User: What chemical problem does this site on the XRE family transcriptional regulator from Thermosipho pose for a nanobody?

Target: MTLRELREKKMLTQQQLAKLIGVTQRTISAYEIGQAKPSLDVAIRLAKALGVSVEDVFEAWVEGKSSQSPSE

Starting nanobody: QVQLQESGGGSVQAGGSLTLSCAASGYTSSIVIMGWFRQAPGKENEGVAAIDTGDGSTTYADSVKGRFTISRDNAKDTVYLRMNSLKPEDTAIYYCASLAFDPSLGLFEWYWGQGTQVTVSS

Backbone model:
Amino acid sequence: MTLRELREKKMLTQQQLAKLIGVTQRTISAYEIGQAKPSLDVAIRLAKALGVSVEDVFEAWVEGKSSQSPSE
Amino acid sequence: QVQLQESGGGSVQAGGSLTLSCAASGYTSSIVIMGWFRQAPGKENEGVAAIDTGDGSTTYADSVKGRFTISRDNAKDTVYLRMNSLKPEDTAIYYCASLAFDPSLGLFEWYWGQGTQVTVSS
């Protein structure tokens, strides 16, 4: 499950999540497409707001990054 | 700390309507999102509708869009889910949930009600 899917499962917009964790909406978008990697601090805040573990946040980030850069 | 109490669940025939209520108490000024989630037998918990307590914006699951309406009474810290045109697949336990700041952790966390059963018979 990607970061976008985790966020949508909790009925949160990118703007709402950005406000909760103290980043911009553009930064949330960058995390979701794998163009930026959240710091450990931010990943913990993401995990709480998304109701998942920090390990789940990392795995979701990896999955979203792979989806944005297909080798084909 | 936030406590949530749901009410309004019950049984109804397909095509019918129900309105769910959720009253929040405790540290309600810390709540930033209130919403409804549901879990049908053998299925994962899914989001249904949510409302931002700051700007009033709403979000709906595609499966309920146009049939369900979330609203909030700011004076009472209460949210409502008006469910119209109910279908058997809407049968589930409906949970009120809120995302609120927990000062002991310094983080936002989800708080959940105990759930209310909605049963839609064909």

Expert: It mixes greasy and charged surface. The target's Met11 and Leu12 lie in a loop, with Leu20 and Ala49 on helices, among polar groups such as Lys9, Lys10, Gln16, Arg45 and Lys48. A binder must cover the hydrocarbon without stranding those groups away from water. All structures and binding effects here come from computer models, not measurements. Numbering runs sequentially along each chain, rather than by an antibody scheme.

User: Each step changes the baseline, the best design so far. What does L107I/F108Y in CDR3 do?

Expert: The predicted effect is negative. The binder's Leu107 lies against the target's Arg45 and Lys48, but isoleucine, branching nearer the backbone, keeps only Lys48. Tyrosine retains phenylalanine's contact with target Leu20 while adding a polar hydroxyl. Either could be responsible.

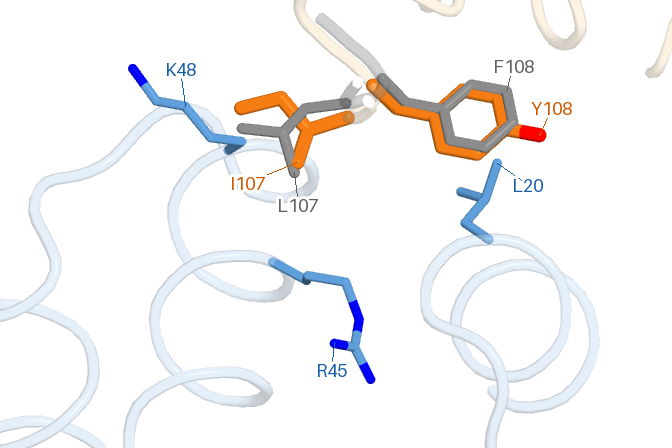
L107I/F108Y beside target Leu20, Arg45 and Lys48, with old side chains gray, new ones orange and the target's residues blue. Here and below, any dashes link polar atoms that lie close in one sampled model; the description keeps to bonds found in a majority of the models.

User: What about T59H/L99S?

Expert: This pair is predicted to be damaging. In CDR2, histidine still meets target Met11; in CDR3, serine still meets target Leu20, though with far less hydrocarbon than leucine offers. The binder's Trp110 gains target Leu12, while its Leu107 loses Lys48.

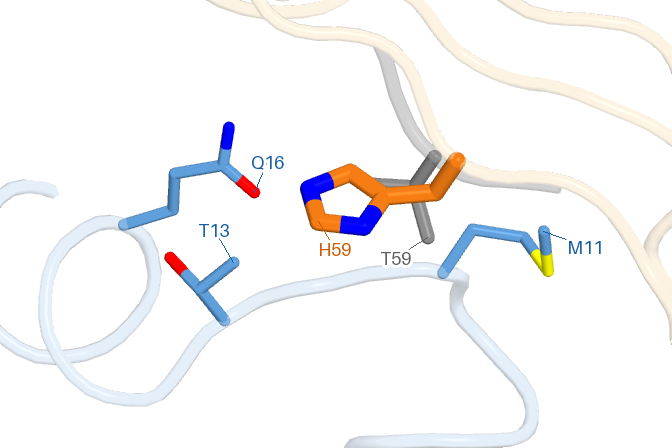
T59H with target Met11, Thr13 and Gln16.

User: And I33P/G54D?

Expert: Their predicted effect is negative. In CDR1, Ile33 touches the target's Leu12 and Gln16, whereas proline keeps only Leu12. Aspartate gives CDR2 a new salt bridge to target Lys19, and binder Leu99 gains Ala49, but these apparently fail to compensate.

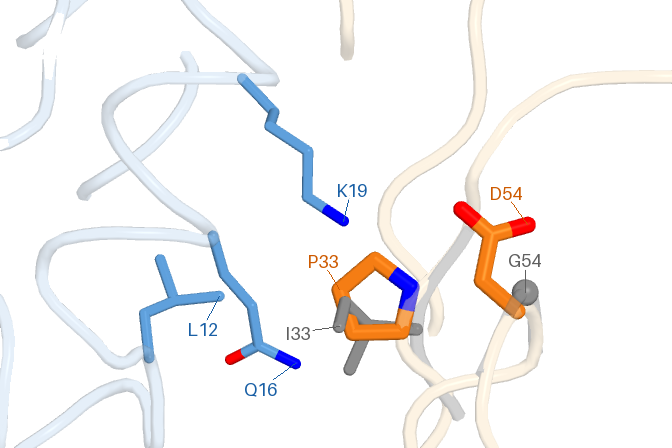
I33P/G54D near target Leu12, Gln16 and Lys19.

User: How does T59G/W110F fare?

Expert: It is predicted to be severely damaging. The model cannot place this binder reliably, so its contacts are unknown. Glycine removes the side chain that rests on target Met11. Phenylalanine lacks the ring NH of CDR3's Trp110, which lies against target Lys10 and hydrogen-bonds to the backbone of Ala49.

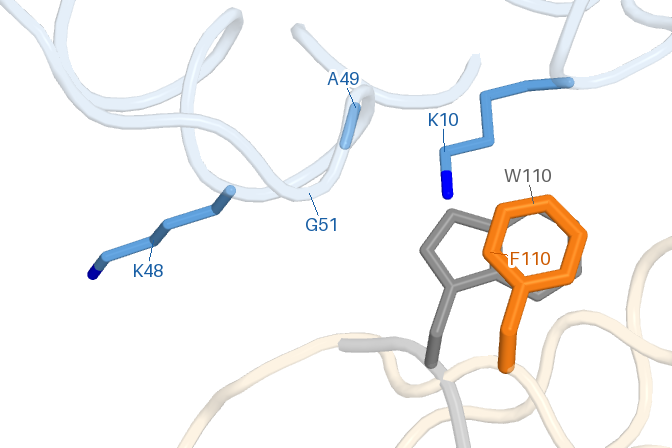
W110F with target Lys10, Lys48 and Ala49.

User: What happens with L99Y/E109D?

Expert: The predicted effect is strongly negative. Tyrosine adds target Ala49 to Leu20, and aspartate turns a glancing CDR3 contact with target Lys48 into a salt bridge. Other contacts appear too, but the binder's Phe37, Leu107 and Phe108 lose Met11, Arg45 and Leu20, respectively. The bulkier tyrosine may be shifting the fit.

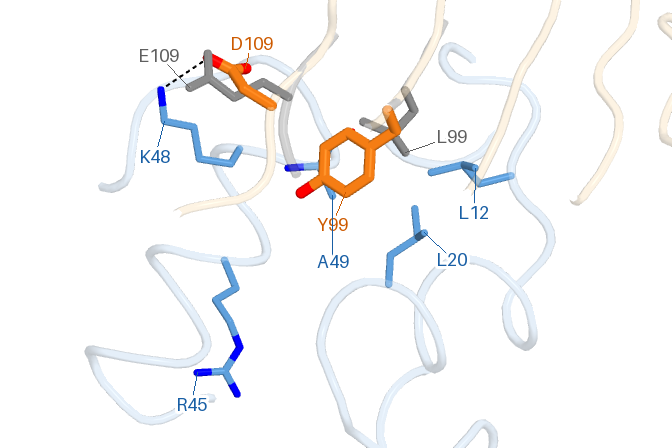
L99Y/E109D near target Leu20, Lys48 and Ala49.

User: What does I33P/A50T do?

Expert: It is predicted to be damaging. Proline keeps target Leu12 and trades Gln16 for Leu20. In CDR2, threonine rests against target Met11 and hydrogen-bonds to its backbone, where alanine only grazes it. Proline is common to two setbacks, making it a suspect, though it never appears alone.

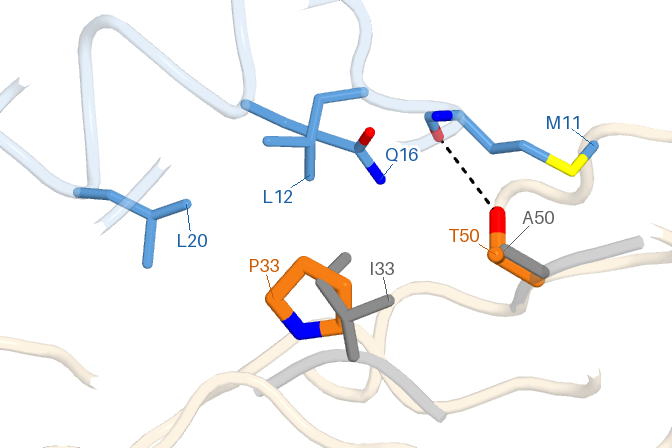
I33P/A50T with target Met11, Leu12, Gln16 and Leu20.

User: And L99M/F108L?

Expert: Here the predicted effect is negative. Both positions still touch target Leu20, and methionine adds Ala49. The contacts do not explain the decline, though side-chain shape may matter as well as greasiness.

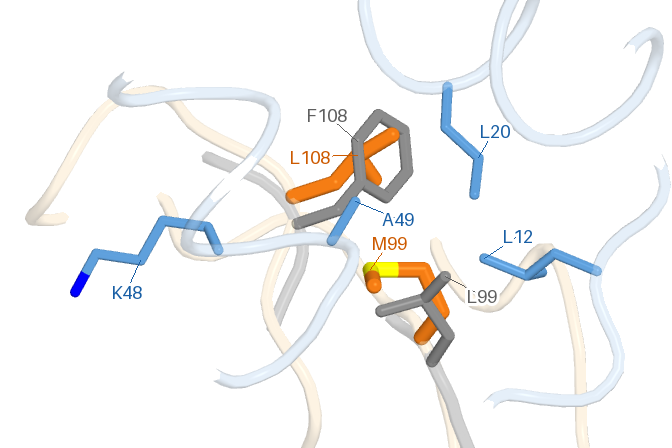
L99M/F108L beside target Leu20 and Ala49.

User: What comes of T53V/E109V?

Expert: The pair is predicted to be advantageous and becomes the baseline. Position 53 in CDR2 has no stable target contact before or after. Valine at 109 settles against target Lys48, which glutamate only brushes. Lysine's long hydrocarbon stem can suit a nonpolar partner, although this step cannot separate the two changes.

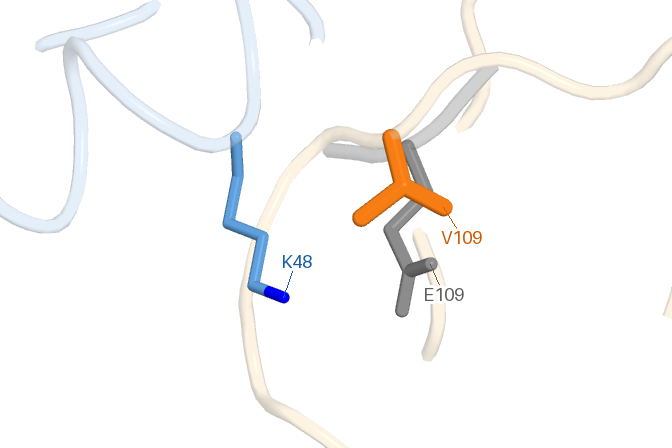
E109V beside target Lys48.

User: What about L105S?

Expert: Its predicted effect is positive, so it is carried forward too. Neither side chain at this CDR3 position holds a target contact, leaving the gain unexplained. Serine may simply suit a water-facing spot better.

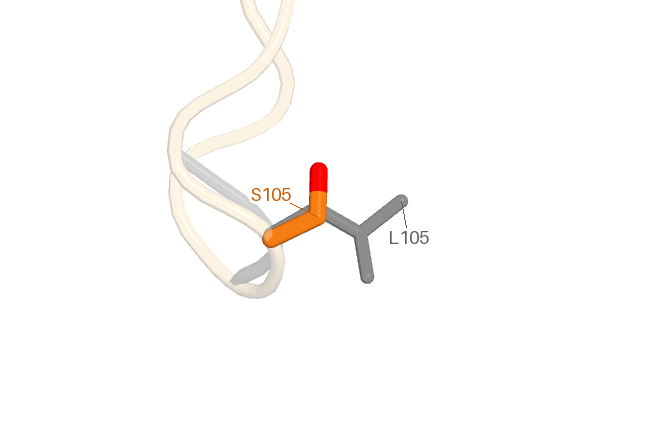
L105S, with no target residue close enough to draw.

User: How does D52Y turn out?

Expert: This single change is predicted to be highly damaging. CDR2's Asp52 hydrogen-bonds to target Gln16, while tyrosine merely lies against it. A compact hydrogen-bond acceptor seems to suit that amide much better than a large ring.

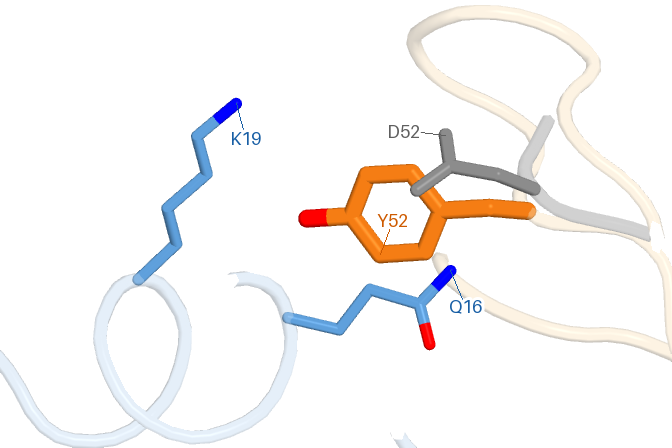
D52Y near target Gln16 and Lys19.

User: And S57Y/F108W?

Expert: The predicted effect is negative. CDR2's Ser57 skims target Gln16, whereas tyrosine reaches Thr13. Tryptophan stays on target Leu20. The added bulk may fit poorly, but the contacts show no clear cause.

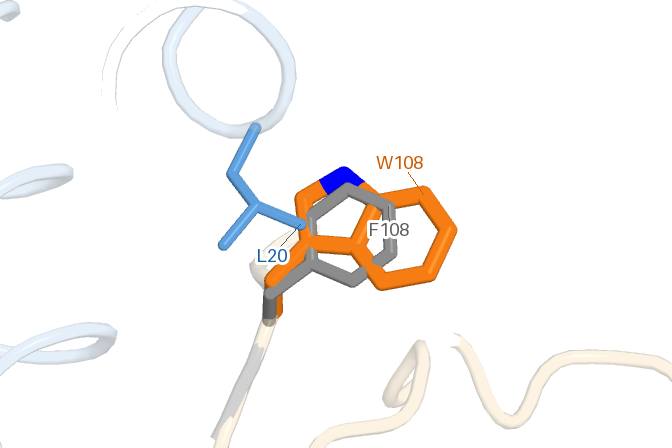
F108W beside target Leu20.

User: What does V32A/A100S do?

Expert: It is predicted to be advantageous, and both changes join the baseline. Position 32 in CDR1 only grazes target Leu20 either way, and position 100 in CDR3 forms no lasting contact. However, the neighboring binder Leu99 now also reaches target Leu12, perhaps because the loops settle differently.

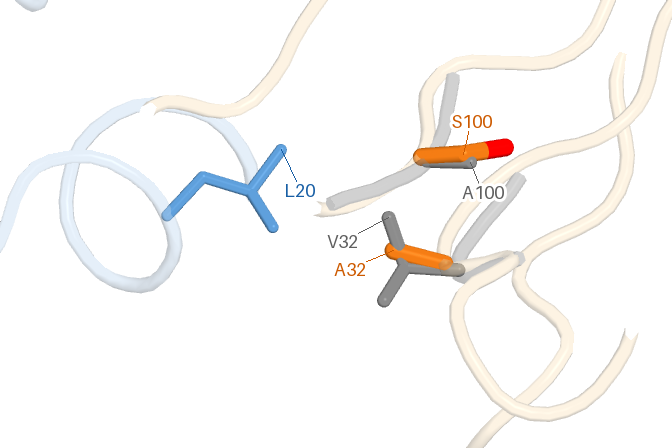
V32A/A100S near target Leu20.

User: What about F108M/V109Q?

Expert: The pair is predicted to be tolerated, without a gain, so the baseline stands. Methionine keeps target Leu20, while glutamine loosens the contact with Lys48. Binder Leu99 trades Leu20 for Ala49, and binder Ile33 and Asp52 both lose Gln16. Why these losses cost so little is unclear, but that hydrogen bond is evidently not always required.

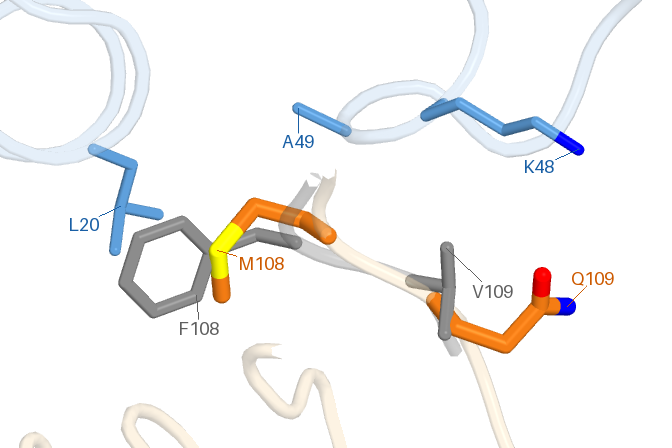
F108M/V109Q with target Leu20, Lys48 and Ala49.

User: And A50S?

Expert: The predicted effect is neutral, and alanine stays. Serine adds a hydrogen bond to the backbone of target Met11, which may only repay the cost of taking both partners out of water.

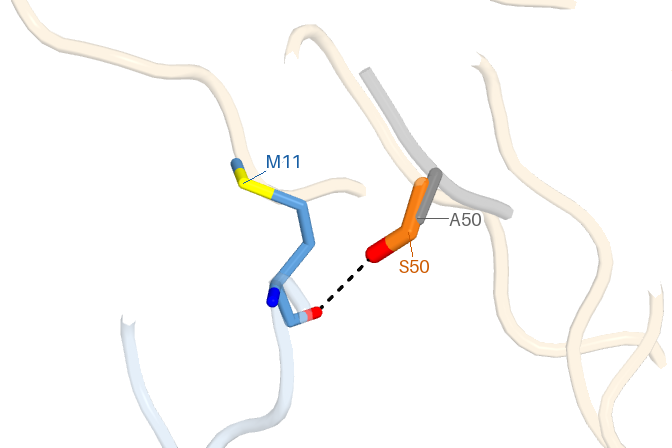
A50S beside target Met11.

User: How does F108L/W110E fare?

Expert: It is predicted to be very damaging. Leucine touches the target's Leu20, Lys48 and Ala49. Glutamate forms a salt bridge to target Lys10 but gives up tryptophan's packing there and its bond to the Ala49 backbone. Binder Ile33 and Asp52 lose Gln16, and Leu99 trades Leu12 for Ala49. New polar contacts from CDR2 apparently cannot make up the difference.

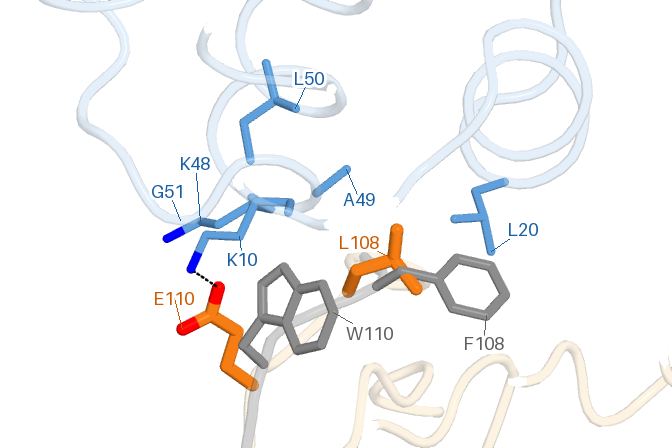
F108L/W110E with target Lys10, Leu20, Lys48 and Ala49.

User: What does F108I do alone?

Expert: Its predicted effect is negative, although isoleucine keeps target Leu20 and adds Ala49. A flat ring may fit here better than a branched chain; flexible methionine, tolerated alongside V109Q, might adapt to the same space.

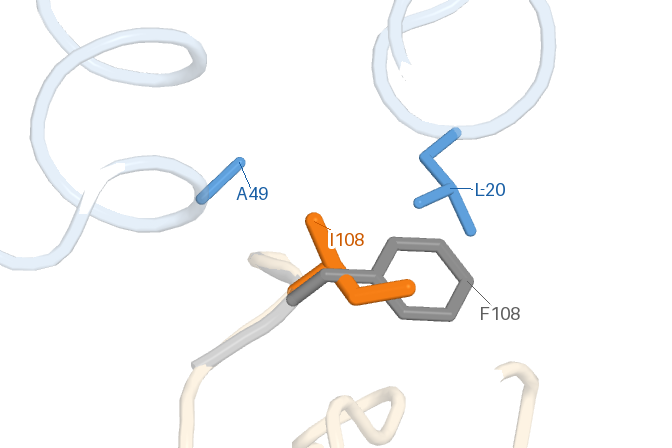
F108I beside target Leu20 and Ala49.

User: And D52K/F108I?

Expert: The predicted effect is sharply negative, with no dependable bound arrangement. The drop exceeds that of F108I alone, implicating lysine. It replaces the acceptor for target Gln16 with a long, positive side chain, which target Lys19 may repel.

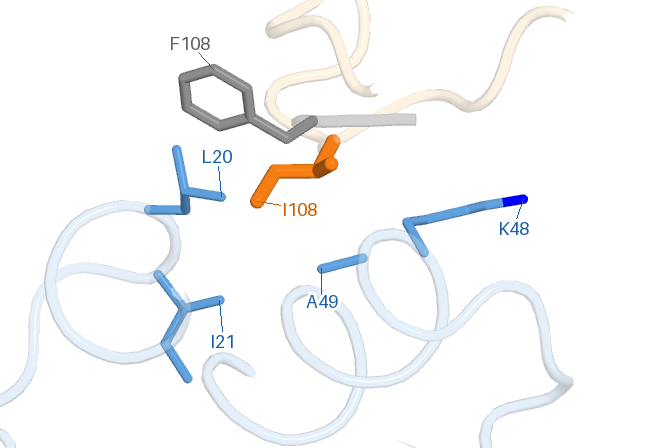
F108I near target Leu20 and Ala49, with the variant laid onto the earlier design's pose.

User: What about T59M?

Expert: It is predicted to be tolerated but brings no improvement, so threonine stays. Both side chains rest on target Met11, suggesting some latitude at this position.

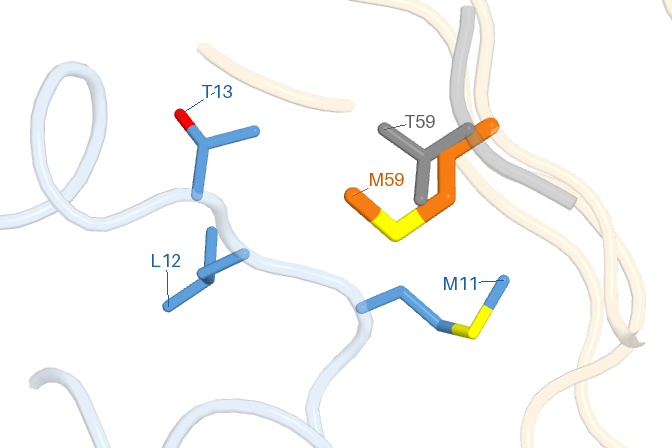
T59M with target Met11, Leu12 and Thr13.

User: Which design is best overall?

Expert: The one carrying V32A/T53V/A100S/L105S/E109V, which is predicted to be far better than the start and has a confidently modelled interface.

Final nanobody: QVQLQESGGGSVQAGGSLTLSCAASGYTSSIAIMGWFRQAPGKENEGVAAIDVGDGSTTYADSVKGRFTISRDNAKDTVYLRMNSLKPEDTAIYYCASLSFDPSSGLFVWYWGQGTQVTVSS

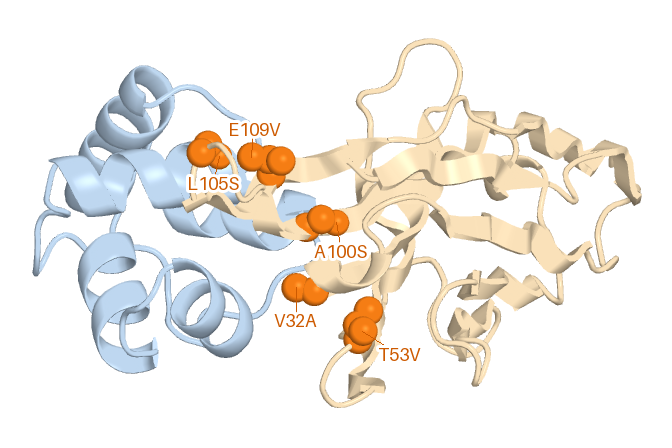
The final complex, with the target pale blue, the binder pale orange and side chains that differ from the start as orange spheres.

User: So what does this target want from a binder?

Expert: The predictions favor well-fitted hydrophobic side chains, mostly in CDR3. The binder's Leu99 covers the target's Leu12 and Leu20, Phe108 shares Leu20, and Leu107 lies along Ile44, Arg45 and Lys48. Val109 also meets Lys48. Trp110 supplies both a broad ring for Lys10 and a hydrogen bond to the Ala49 backbone; both designs replacing it fare far worse, though each carries another change.

Elsewhere, they favor keeping the binder's Ile33 against target Leu12 and Gln16, a small acceptor such as Asp52 for Gln16, and threonine or methionine at 59 against Met11. In the framework, Phe37 meets target Lys10 and Met11, and Glu44 pairs with Lys9, though neither is varied. Small side chains at the margins, as with Ser105, can also help.

The predictions argue against tyrosine or lysine at 52, isoleucine at 108 and, less certainly, proline at 33. They also caution against trading packing for charge pairs, since every design that adds a salt bridge to this lysine-rich surface falls behind its baseline.